A tryptophan sits on a strand of this target, a bacterial protein with a pyridoxamine 5'-phosphate oxidase N-terminal domain. The site around it extends onto helices rich in lysine. Our starting point is an 85-residue minibinder that faces it with its third and fourth helices.

Target sequence: MPSRRKTIELTDSEIDEYLASSHTLIIVSNGHSGFPHPMPMWYYADANRNCYCTTFAKSQKVKNWKRDPRASLLIESGEEYAELKGLVVYAQTEIVEDQEIVTETLVNINAKGRSLTKEQREKLKESVGGTASKRVVLKFIPQRFISWDHSKLGGRY

Starting binder: SYIFDILYLVLREFGGNERVRRRVEEAIENAEENGGKKIDRKILKKLFEAVDDSDRDEEVVDYIMYLLSDIVIEQASRSSSSSSQ

Modelled complex:
Amino acid sequence: MPSRRKTIELTDSEIDEYLASSHTLIIVSNGHSGFPHPMPMWYYADANRNCYCTTFAKSQKVKNWKRDPRASLLIESGEEYAELKGLVVYAQTEIVEDQEIVTETLVNINAKGRSLTKEQREKLKESVGGTASKRVVLKFIPQRFISWDHSKLGGRY
Amino acid sequence: SYIFDILYLVLREFGGNERVRRRVEEAIENAEENGGKKIDRKILKKLFEAVDDSDRDEEVVDYIMYLLSDIVIEQASRSSSSSSQ
């Protein structure tokens, strides 16, 4: 019989669904003082499970990832034991400064959960384009996933 | 209205920033002139920029930019649909 830990893991399709349906990713960088630096960020995920945030170029998290590209990412939900769900991602962080990519990422993040027409995308790009110059993209390239979904316990505690 | 709900939220959260407050008030006036149906894109663009430059916490800024993005997306839908009909 599979272990109980293995039976509550998310499948590949459930990971994809959780990444697509969540709005907030907790992103954790290594602080220079030895303390981890966690931040909640809006994000989007691509078909390869890379996660993307935009952030101000001068932020502490950007300084941290320039020094050490290792990241821990977390999505979690649920209040009661039977509802607890989580996904931890260990990732490498790429900082992207290309202004076209920053603009496209801003559009993708602000459109998350919606399929945009060409016109909608163009108009959103025009509206947010002036905000791209102060920002960079954080691209998180996943290396390992750890997950749990207590709803798979079937009410057995 | 959906547009006014968002604009009054921005005013509440950012009203202490004079630049943002002026841009929100301009957007409210423009939305009223348009019957509550849209905000002119140039006015929206200035509001995005003021919110982004406000020195508020990044997570608050990003949430408000998402809500303002809803206005842009919905207006583009209606404009497209209207001209196609």

None of these binders has been made or tested, so every structure and outcome is a prediction. Mutations are always in the binder, and each variant is compared with the parent sequence, the best design so far.

## Along the fourth helix

What happens with Ser69 to Asn, Asp70 to Glu and Ser80 to Arg? The variant scores far below the parent sequence and cannot be placed reliably on the target. In the parent, Ser69 rests against target Asn110 and Leu124, Asp70 pairs with target Arg114, and Ser80 hydrogen-bonds to target Glu119. All the replacements are longer, so crowding is possible.

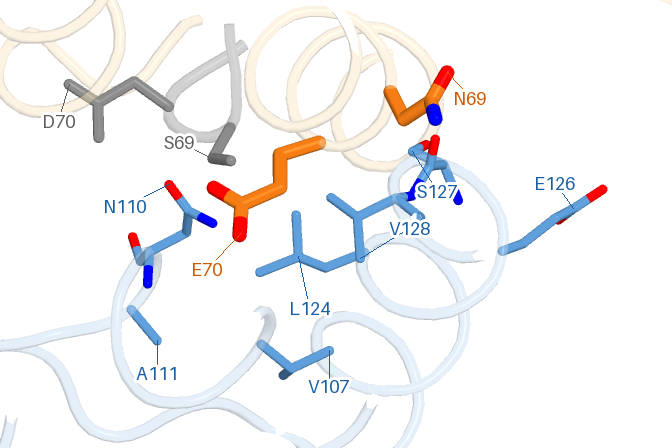
Ser69 to Asn and Asp70 to Glu overlaid on the parent's pose, with old side chains gray, new ones orange, and target residues including Asn110 and Leu124 blue. In every panel, a dashed line is a polar contact in that particular model; a bond that most other predictions lack is treated as absent in the text.

## A ring and two polar residues

How about Phe48 to Val, Ser69 to Glu and Asp70 to Asn? This is expected to be a much weaker binder, with no dependable binding mode. Valine may not reach target Ser127 and Val128 as the ring does, and neutral asparagine cannot keep the salt bridge to target Arg114.

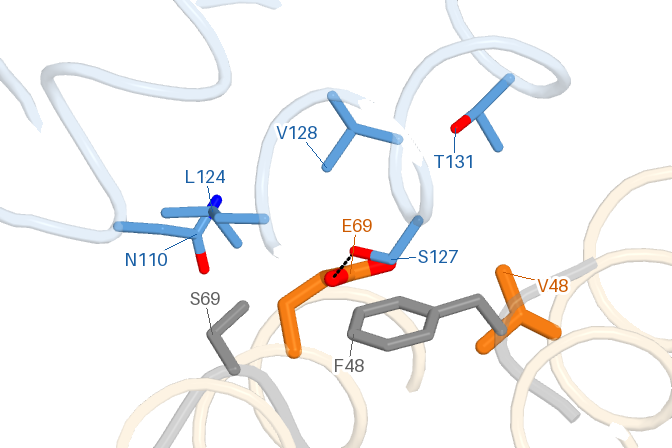
Ser69 to Glu and Phe48 to Val, with target Asn110, Leu124, Ser127 and Val128.

## Reversing a charge

Suppose we try Lys45 to Leu, Glu58 to Lys and Ser77 to Ala? They are predicted to destabilize the complex severely, leaving its geometry uncertain. Glu58 hydrogen-bonds to target Thr55 and pairs with target Lys61, which would probably repel a lysine. Alanine also lacks the hydroxyl that bonds Ser77 to target Gln120.

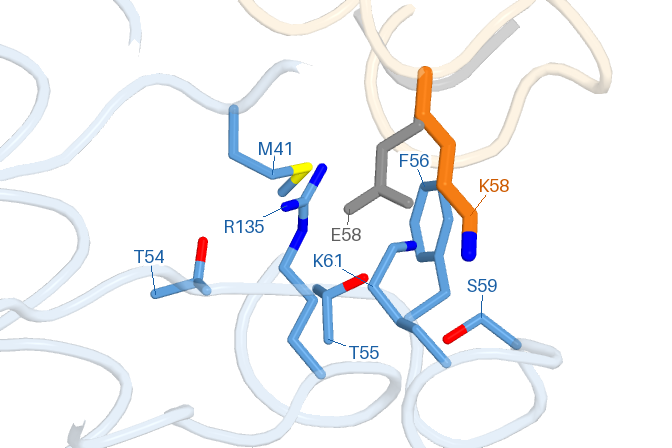
Glu58 to Lys on the parent's pose, near target Thr55, Phe56 and Lys61.

## Beside the tryptophan

What do Asp62 to Glu, Tyr63 to Arg and Met65 to Phe bring? The variant scores above the parent sequence and replaces it. Where Asp62 paired with target Arg135, the longer Glu62 lies against target Trp42 and hydrogen-bonds to its backbone. Arg63 keeps tyrosine's contact with that tryptophan, and Phe65 keeps methionine's with target Thr131. The backbone bond may help, though no mutation is tested alone.

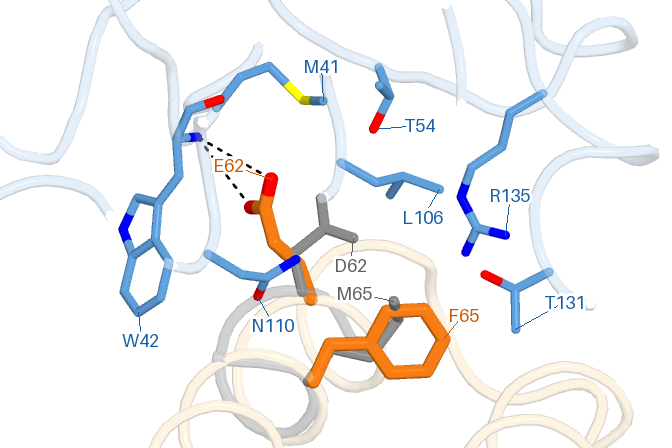
Asp62 to Glu and Met65 to Phe, with target Trp42, Thr131 and Arg135.

## Exchanging large side chains

And Phe48 to Trp, Glu62 to Arg and Tyr66 to Leu? Together they are predicted to be very harmful, and no clear pose emerges. Arginine lacks the carboxylate that can accept a bond from the backbone of target Trp42. Leucine removes a ring lying against that residue and target Asn110, while Trp48 adds bulk.

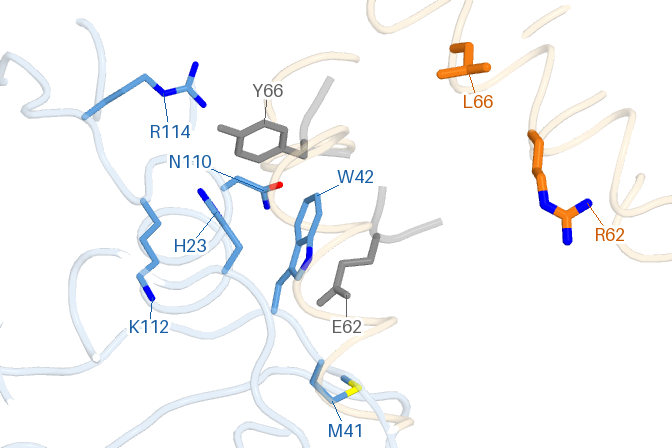
Tyr66 to Leu and Glu62 to Arg on the parent's pose, near target Trp42 and Asn110.

## Lysine in new company

Where do Glu58 to Lys, Ser69 to Thr and Ala76 to His lead? To a score far below the parent's, and an unresolved placement. Lys58 again would face target Lys61. Threonine adds a branch beside target Asn110, and histidine may crowd target Gln120.

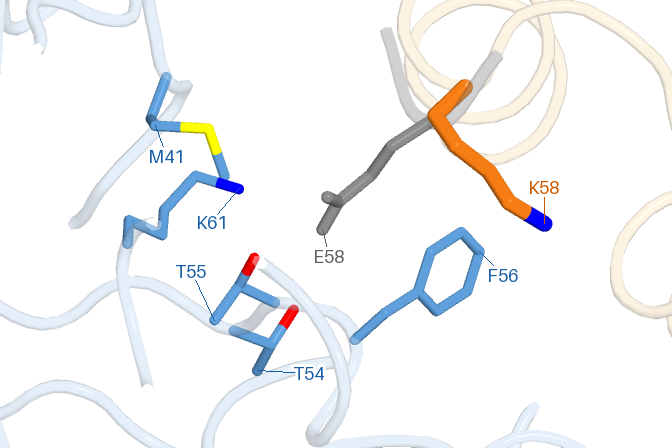
Glu58 to Lys on the parent's pose, with target Thr55 and Lys61.

## Trading partners

What follows from Arg41 to Glu, Glu59 to Ile and Ser69 to Gln? A much weaker binder is expected. Position 41 trades a salt bridge with target Glu126 for one with target Lys123, now sitting near the like-charged Glu126. Ile59 meets target Met39, and Gln69 bonds to target Asn110 and reaches Val128. Although Ile73 loses target Ala111, these contacts do not explain so large a drop.

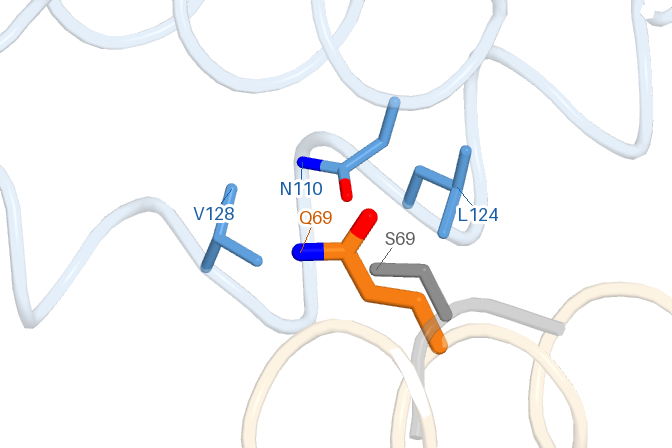
Ser69 to Gln, with target Asn110, Leu124 and Val128.

## The rim and the tail

How do Glu59 to Arg, Ser80 to Ala and Ser83 to Ala fare? They score far below the parent sequence. Arg59 settles against target Pro40, Ala80 loses the hydrogen bond to target Glu119, and position 83 has no lasting contact either way. Glu62 also leaves target Trp42, which may outweigh Tyr66's new bond to target Arg114.

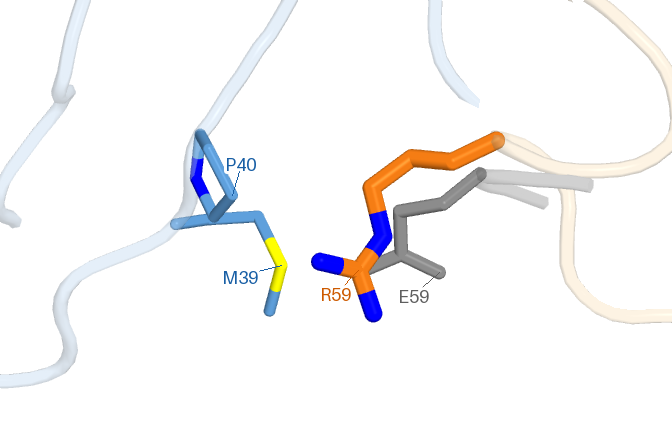
Glu59 to Arg, beside target Met39 and Pro40.

## The acidic patch

What of Asp52 to Gln, Asp53 to Ile and Glu58 to Trp? Strong destabilization is predicted, with no trustworthy pose. These acids pair with target Arg135, Lys134 and Lys61 respectively, so neutral replacements plausibly cost the binder its charge match.

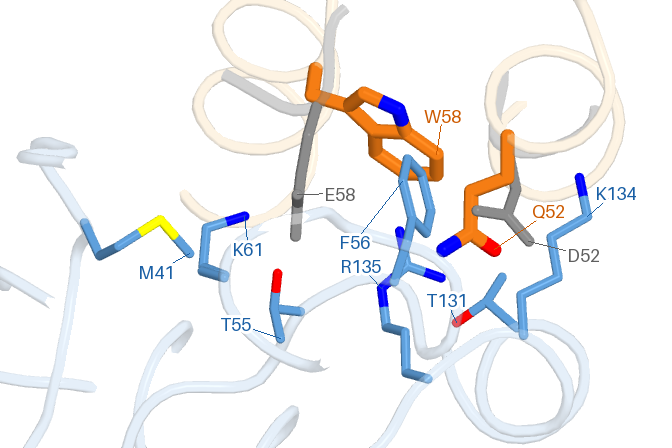
Glu58 to Trp and Asp52 to Gln on the parent's pose, with target Lys61, Lys134 and Arg135.

## More polar side chains

Now what about Arg41 to Lys, Tyr66 to Gln and Val72 to Glu? The set is predicted to be very harmful, and the binder's position becomes doubtful. Lys41 preserves its charge, while Gln66 removes the ring beside target Trp42. Val72 lies against target Lys123 and Leu124, and the leucine would be a poor neighbor for an acid.

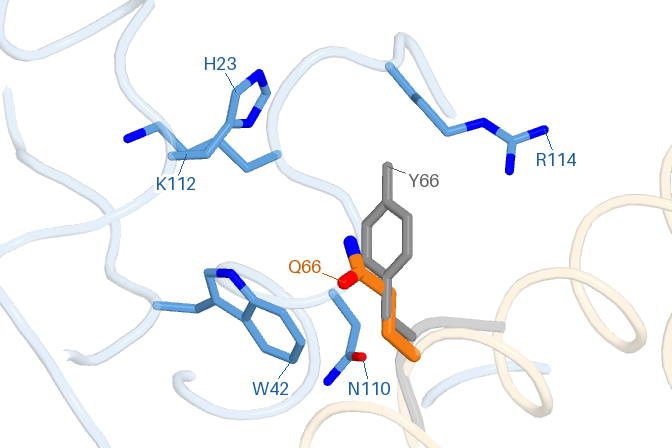
Tyr66 to Gln, with target Trp42, Asn110 and Lys112.

## One ring in, one out

What comes of Glu49 to Asn, Glu58 to Trp and Phe65 to Gln? This variant scores far below its parent. Asn49 still meets target Gly130. Trp58 covers target Met41, Thr55 and Phe56 but forfeits glutamate's hydrogen bonds and salt bridge. Gln65 leaves target Thr131 to bond with Arg135, and Glu62 swaps its bond to the target Trp42 backbone for that same arginine. The new contacts seem a poor exchange.

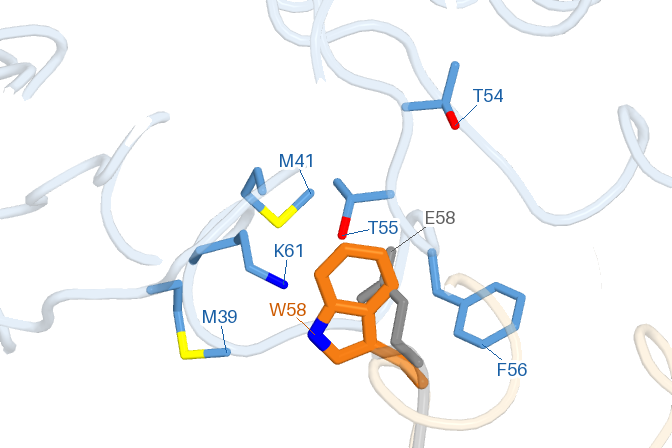
Glu58 to Trp, with target Met41, Thr55, Phe56 and Lys61.

## Glycine in a helix

What would you expect from Leu9 to Glu, Arg41 to Asn and Tyr66 to Gly? They are predicted to stabilize the complex, and this becomes the parent sequence. Position 9 has no steady target contact. Asn41 gives up the bridge to target Glu126 but escapes the like charge of target Lys123.

Gly66 loses contact with target Trp42, as does Arg63, yet its backbone now bonds to target Lys112 as well as Asn110. Asp70 gains a salt bridge to target Lys112, Asp52 gains one to target Lys134, and Phe65 reaches target Arg135. Glycine usually weakens helices, but here it may allow a closer approach that leucine and glutamine would not. Its own share is unknown.

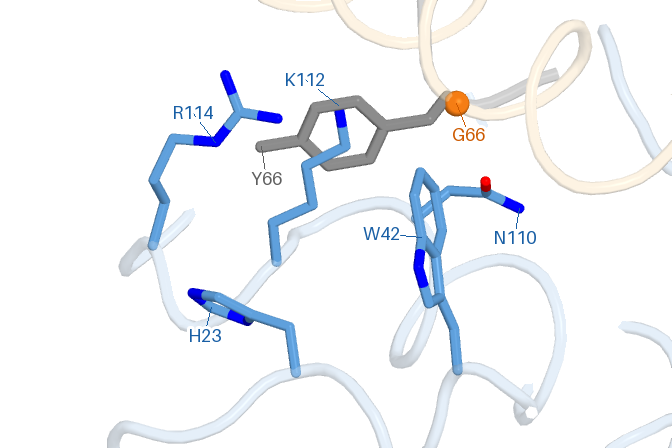
Tyr66 to Gly, with target Trp42, Asn110 and Lys112.

## Adding bulk

What happens with Ser69 to Leu, Val72 to His and Ala76 to Tyr? We expect a far weaker binder, with no convincing pose. The parent's small side chains line a face against target Asn110, Gln120, Lys123 and Leu124, where larger ones may not fit.

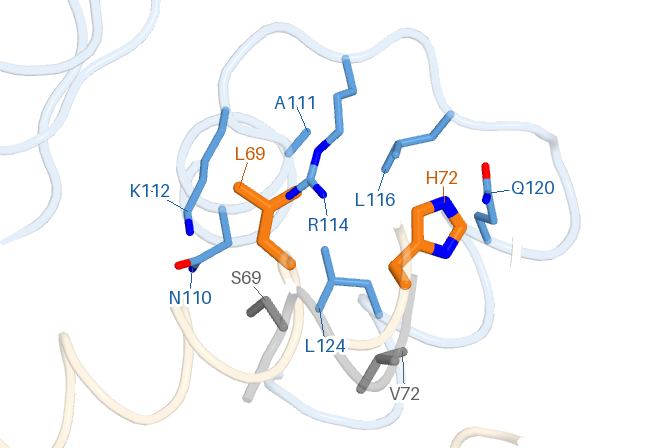
Ser69 to Leu and Val72 to His on the parent's pose, near target Asn110, Gln120 and Leu124.

## Redistributing volume

And Phe48 to Tyr, Ser69 to Met and Ile73 to Ala? The score falls far below the parent's, and the arrangement is uncertain. Ile73 nestles among target Arg114, Leu116, Gln120 and Leu124, so alanine probably leaves a gap. Met69 adds length and Tyr48 a hydroxyl, either of which could contribute.

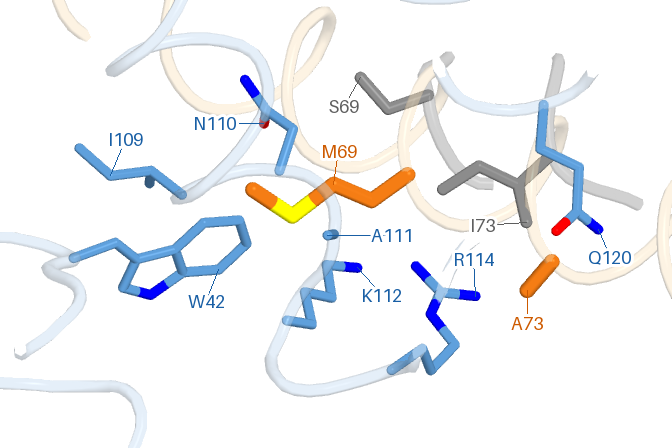
Ile73 to Ala and Ser69 to Met on the parent's pose, with target Asn110, Arg114 and Gln120.

## Moving the aromatics

How do Glu49 to Phe, Phe65 to Ile and Ile73 to Tyr turn out? They are predicted to be very harmful, again without a reliable pose. Glu49 only grazes the target. Ile65 may not span target Thr131 and Arg135 as the ring does, and tyrosine may overfill Ile73's niche.

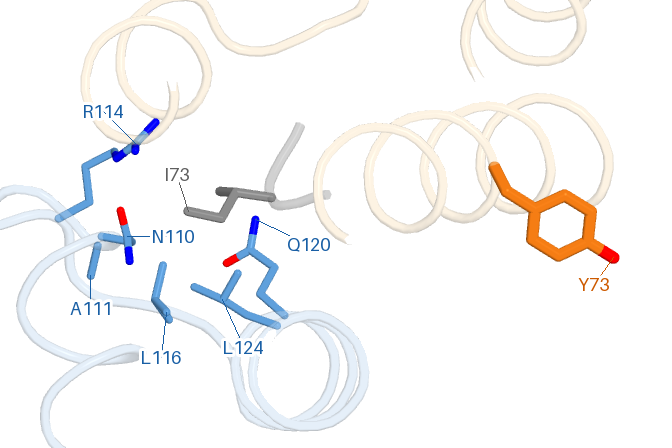
Ile73 to Tyr on the parent's pose, with target Arg114, Leu116, Gln120 and Leu124.

## What the target wants

The best design carries Leu9 to Glu, Arg41 to Asn, Asp62 to Glu, Tyr63 to Arg, Met65 to Phe and Tyr66 to Gly. It scores far above the start, and its interface is predicted with confidence.

Final binder: SYIFDILYEVLREFGGNERVRRRVEEAIENAEENGGKKIDNKILKKLFEAVDDSDRDEEVVERIFGLLSDIVIEQASRSSSSSSQ

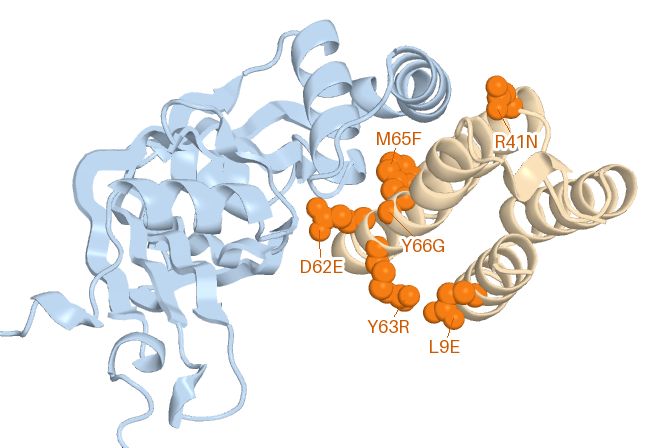
The final complex, with the target pale blue, the binder pale orange and the side chains that differ from the start as orange spheres.

Because mutations came in groups, each preference is an inference. The predictions favor acids at binder positions 52, 58 and 70, facing the target's lysines and arginines, and Glu62 reaching the backbone of target Trp42. They favor phenylalanine at 48 and 65, with Val72 and Ile73 against target Leu124, and little bulk at Gly66, Ser69 and Ala76. They weigh against enlarging Ser69, resizing Ile73, or giving up Glu58's charge and hydrogen bonds for a lysine or a tryptophan.